The target was ribosome hibernation promoting factor from Bacteroidota.

Target sequence: MKVHTEAVQFKADSKLIDYVEKKVGKMEQYFDHIIEAQVYLKLENSGQVRDKIAEVRLSVPGDTIIVKETSKTFEASIDSAVDTLKRQLIKYKEKNDKVTR

Starting minibinder: SFKIIIKIEIPVEDPEMLLDLVEIFGYDYGVDLDKVEKEVKNLKPSKENILKLMEKYLGDKLSEESWETIEKIADIVEKGPKKIILEETINN

All structures and binding outcomes here were computed, not measured.

## Mutant 1

The binder mutations Lys3→Met, Ser63→Leu, Ile84→Val and Ile85→His together ranked far lower than the starting sequence, which remained the parent. Originally, binder Lys3 made a backbone hydrogen bond with target Ala37, and binder Ile85 with target Glu6 and Val8; the other two positions only grazed the target. The mutant could not be placed reliably, and no single mutation could be blamed.

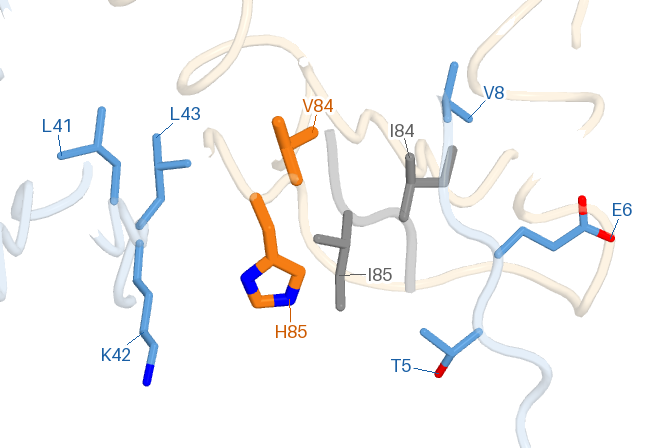
Ile85→His and Ile84→Val overlaid on the parent's pose near target Thr5, Glu6 and Val8, with old side chains gray, new ones orange and target residues blue. Throughout, dashed lines are the polar contacts of just the one model drawn; the description keeps to bonds found in a majority of the models.

## Mutant 2

With Lys7→Tyr, Tyr27→Phe, Lys72→Glu and Glu88→Lys, predicted affinity was much higher, and this became the parent sequence. Phe27, in a loop, kept tyrosine's contacts with target Lys15, Leu16 and Glu75 and added Tyr19 and Phe74. Binder Lys88 traded a hydrogen bond to target Gln9 for a salt bridge with Asp13 and packing against Phe10 and Ile17. Positions 7 and 72 kept their partners. Better nonpolar packing and the new charge pair were plausible contributors, but neither was tested alone.

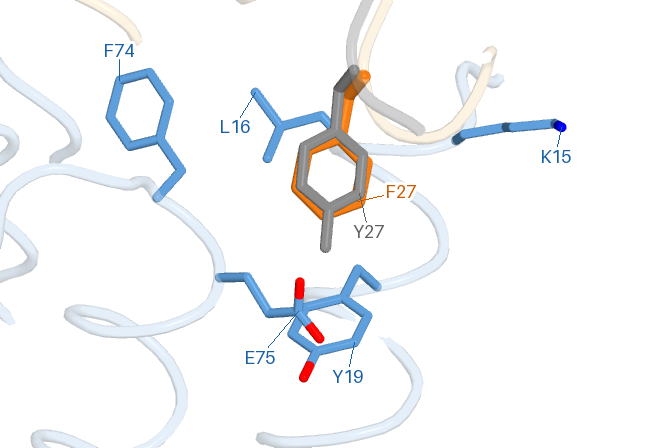
Tyr27→Phe beside target Lys15, Leu16, Tyr19, Phe74 and Glu75.

## Mutant 3

Ile24→Lys made the modelled interaction much weaker and was dropped. Both side chains reached from the binder's first helix to target Leu16 and Phe74, so the likely cost was placing a charge against a hydrophobic patch. Binder Asp20 also lost its salt bridge with target Arg50.

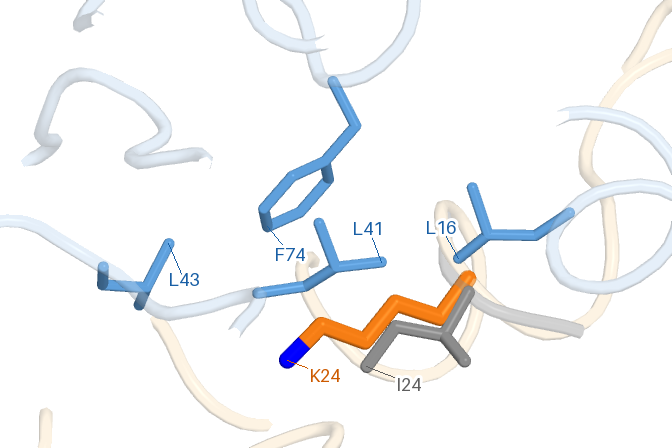
Ile24→Lys among target Leu16, Leu41, Leu43 and Phe74.

## Mutant 4

Glu87→Asp left the ranking essentially unchanged, so the parent sequence stayed. This residue in the binder's second strand lost a hydrogen bond to target Gln9 but kept its backbone pairing with Val8 and Phe10, which does not depend on side-chain length.

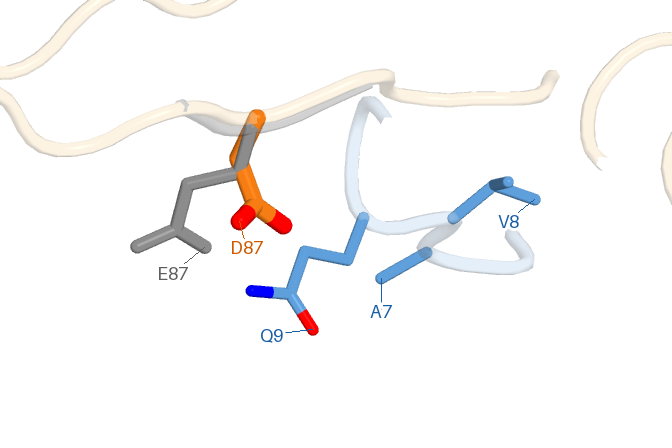
Glu87→Asp alongside target Ala7, Val8 and Gln9.

## Mutant 5

Phe25→Trp was computed to be neutral and was not kept. Either ring packed from the first helix against target Phe10. Binder Thr69 lost its own contact with Phe10, so the larger ring may simply have redistributed the packing.

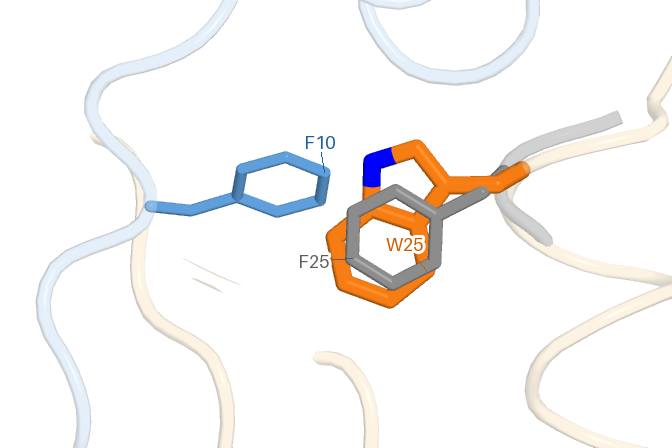
Phe25→Trp next to target Phe10.

## Mutant 6

Ile85→Pro was far inferior by the score and was discarded. Isoleucine had packed against target Thr5 and paired with the backbone of Glu6 and Val8. Proline touched Ala7 instead and kept only the Val8 pairing, while binder Lys82 and Lys83 lost backbone bonds to target His4 and Glu6. Proline has no amide hydrogen to donate and fits strands poorly, which probably unzipped this stretch of shared sheet.

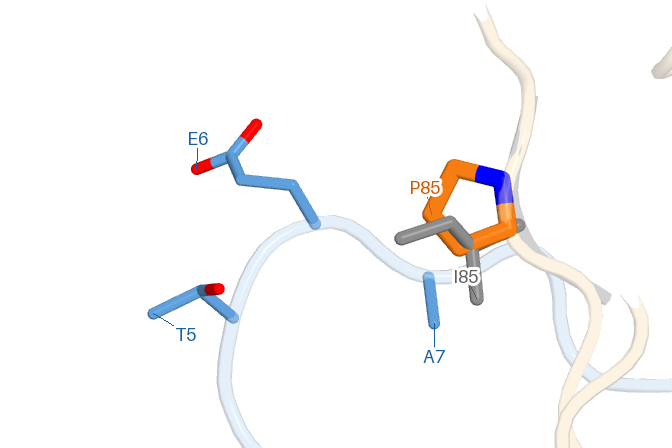
Ile85→Pro opposite target Thr5, Glu6 and Ala7.

## Mutant 7

Glu87→Ile ranked higher and joined the parent sequence. Like aspartate, isoleucine kept the backbone bonds to target Val8 and Phe10 without the one to Gln9. Elsewhere, binder Tyr7 gained contact with target Gln38. Since position 87 acquired no new partner, the benefit may have come from replacing an acid with an uncharged, β-branched residue well suited to a strand.

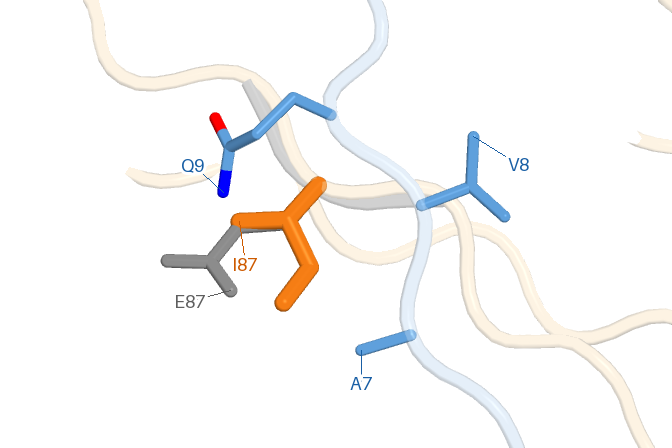
Glu87→Ile alongside target Ala7, Val8 and Gln9.

## Mutant 8

Predicted affinity held level with Lys82→Gln, and lysine was retained. Both versions of this loop residue touched target Val3 and paired with the His4 backbone. Glutamine added another hydrogen bond to that backbone, but at the interface's edge it may have been worth little more than a bond to water.

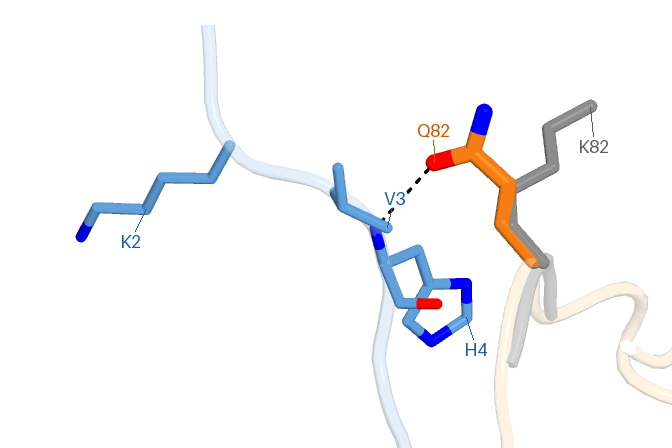
Lys82→Gln near target Lys2, Val3 and His4.

## Mutant 9

Phe27→Ile was computed to be strongly unfavorable and was rejected. The ring had spanned target Lys15, Leu16, Tyr19, Phe74 and Glu75, whereas isoleucine reached only Leu16. Hydrophobicity alone seemed insufficient: this site apparently needed the breadth of an aromatic ring, which the original tyrosine also had.

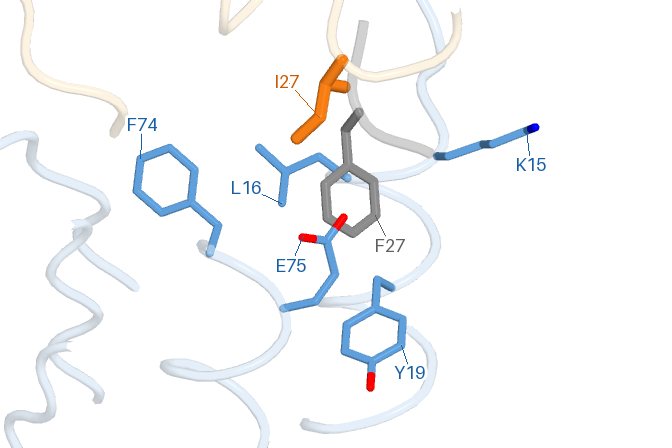
Phe27→Ile facing target Lys15, Leu16, Tyr19, Phe74 and Glu75.

## Mutant 10

The modelled interaction got weaker with Leu86→Val, so leucine stayed in the second strand. It had packed against target Val8 and Phe10, but valine reached only Phe10, a contact that binder Ile8 now lost. Although valine suits strands, the shorter side chain probably left this hydrophobic cluster underfilled.

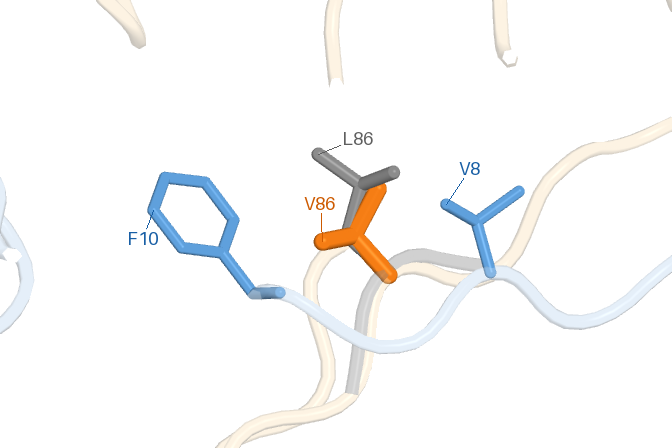
Leu86→Val beside target Val8 and Phe10.

## Mutant 11

Ile76→Leu was superior by the score and was carried forward. Both isomers packed from the fourth helix against target Glu6. Binder Pro81 and Ile90 gained contacts with target Glu6 and Ile17, respectively, while binder Asp14 lost target Asn45 and binder Phe27 lost target Phe74. These mixed shifts did not clearly explain the gain, though leucine's greater helix preference may have helped.

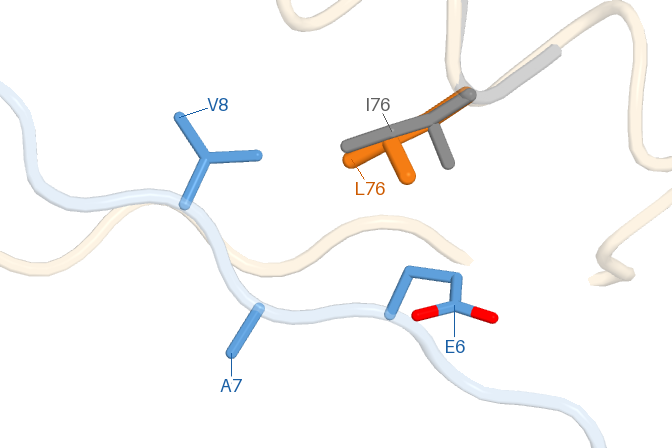
Ile76→Leu near target Glu6, Ala7 and Val8.

## Mutant 12

Pro45→Val ranked about level with the parent sequence and was not adopted. Neither residue made lasting contact with the target from this loop, consistent with the neutral result.

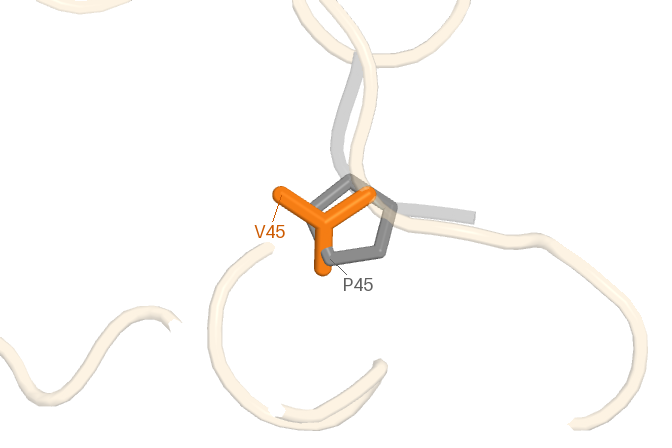
Pro45→Val, with no target residue close enough to draw.

## Mutant 13

Ile4→Val made no real difference to predicted affinity, and isoleucine remained. In the first strand, isoleucine had packed against target Val24, whereas valine only brushed Ala37 and Val39. That particular contact appeared dispensable.

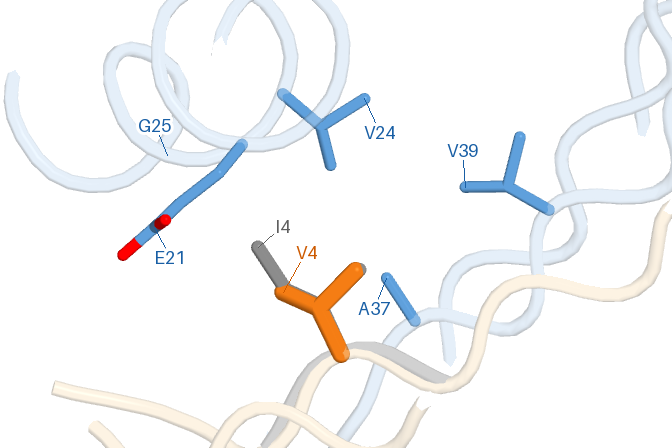
Ile4→Val near target Val24, Ala37 and Val39.

## Mutant 14

With Ile5→Phe, the modelled interaction was about as strong as before, so the parent sequence stood. Backbone pairing with target Ala37 and Val39 persisted, and the ring added packing against Glu36 and Gln38. Binder Tyr7 lost its Gln38 contact, however, suggesting that the two rings competed for the same surface.

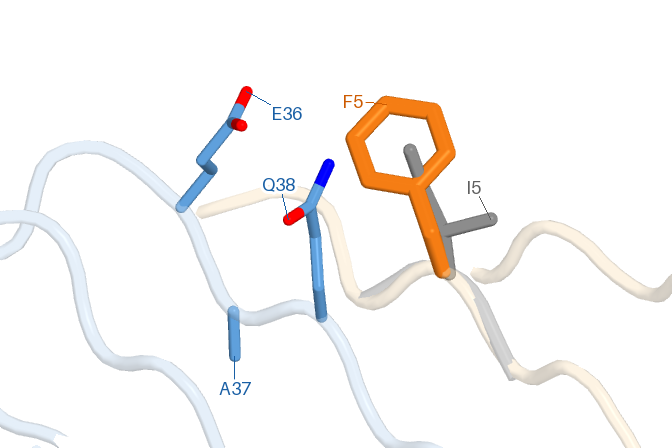
Ile5→Phe across from target Glu36, Ala37 and Gln38.

## Mutant 15

Asp75→Asn was neither superior nor inferior by the score and was left out. Neither side chain consistently reached the target from the fourth helix, so the charge presumably mattered little.

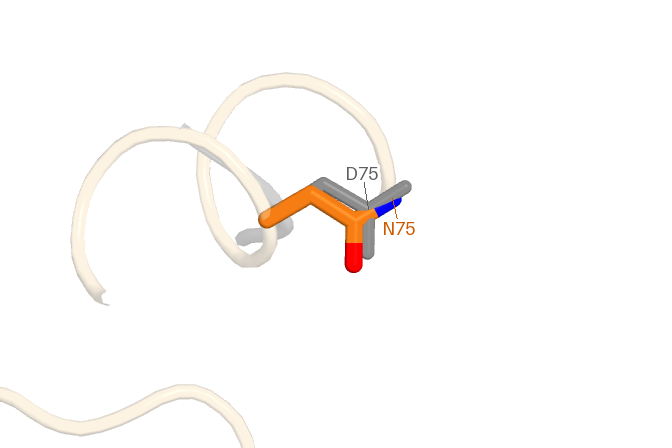
Asp75→Asn, with no target residue within drawing range.

## Mutant 16

Predicted affinity was far lower for Ile8→Met, which was not kept. Isoleucine had packed from the first strand against target Phe10 and Leu41. The mutant gave no dependable binding geometry, leaving no new contacts to compare. Possibly the longer, more flexible methionine fitted poorly where a compact, branched residue had supported both strand and interface.

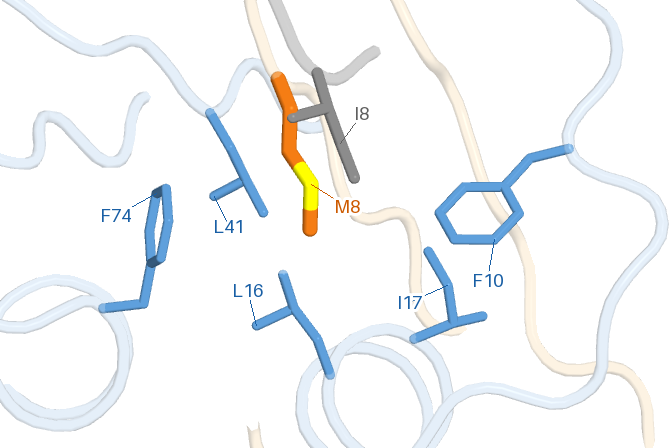
Ile8→Met overlaid on the parent's pose among target Phe10, Leu16, Ile17, Leu41 and Phe74.

## The resulting design and the target's preferences

The best design was mutant 11, carrying Lys7→Tyr, Tyr27→Phe, Lys72→Glu, Ile76→Leu, Glu87→Ile and Glu88→Lys. It ranked far higher than the starting sequence, with a confidently predicted interface.

Final sequence: SFKIIIYIEIPVEDPEMLLDLVEIFGFDYGVDLDKVEKEVKNLKPSKENILKLMEKYLGDKLSEESWETIEEIADLVEKGPKKIILIKTINN

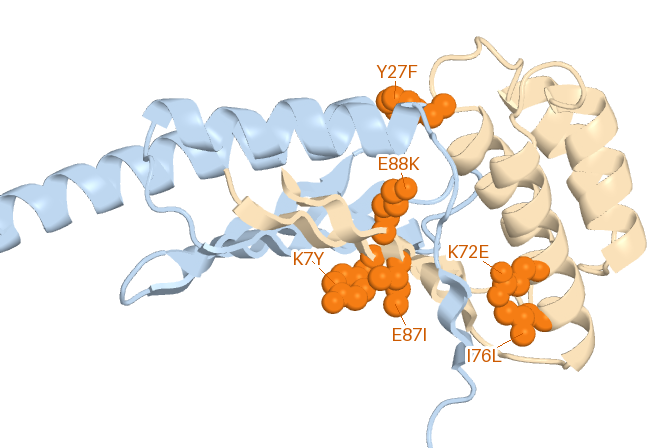
The final complex, with the target pale blue, the binder pale orange and side chains that differ from the start as orange spheres.

The predictions favored a binder that paired with two target strands: binder residues 3–9 along target Ala37 to Leu41, and binder residues 82–87 along target His4 to Phe10. Around target Val8, Phe10, Leu16 and Leu41, they favored well-fitted hydrophobic side chains: isoleucine at binder positions 8 and 24, leucine at 86, and an aromatic ring at 27. Isoleucine at 87 and leucine at 76 each helped, perhaps by suiting their strand and helix. Binder Asp20 and Glu23 supplied salt bridges to target Arg50 and Lys52, though neither was mutated.

Binder positions 4, 5, 25, 45, 75 and 82 tolerated the substitutions tried without benefit. The predictions argued against proline in the paired strand at 85, a charge at 24, smaller side chains at 27 or 86, and methionine at 8.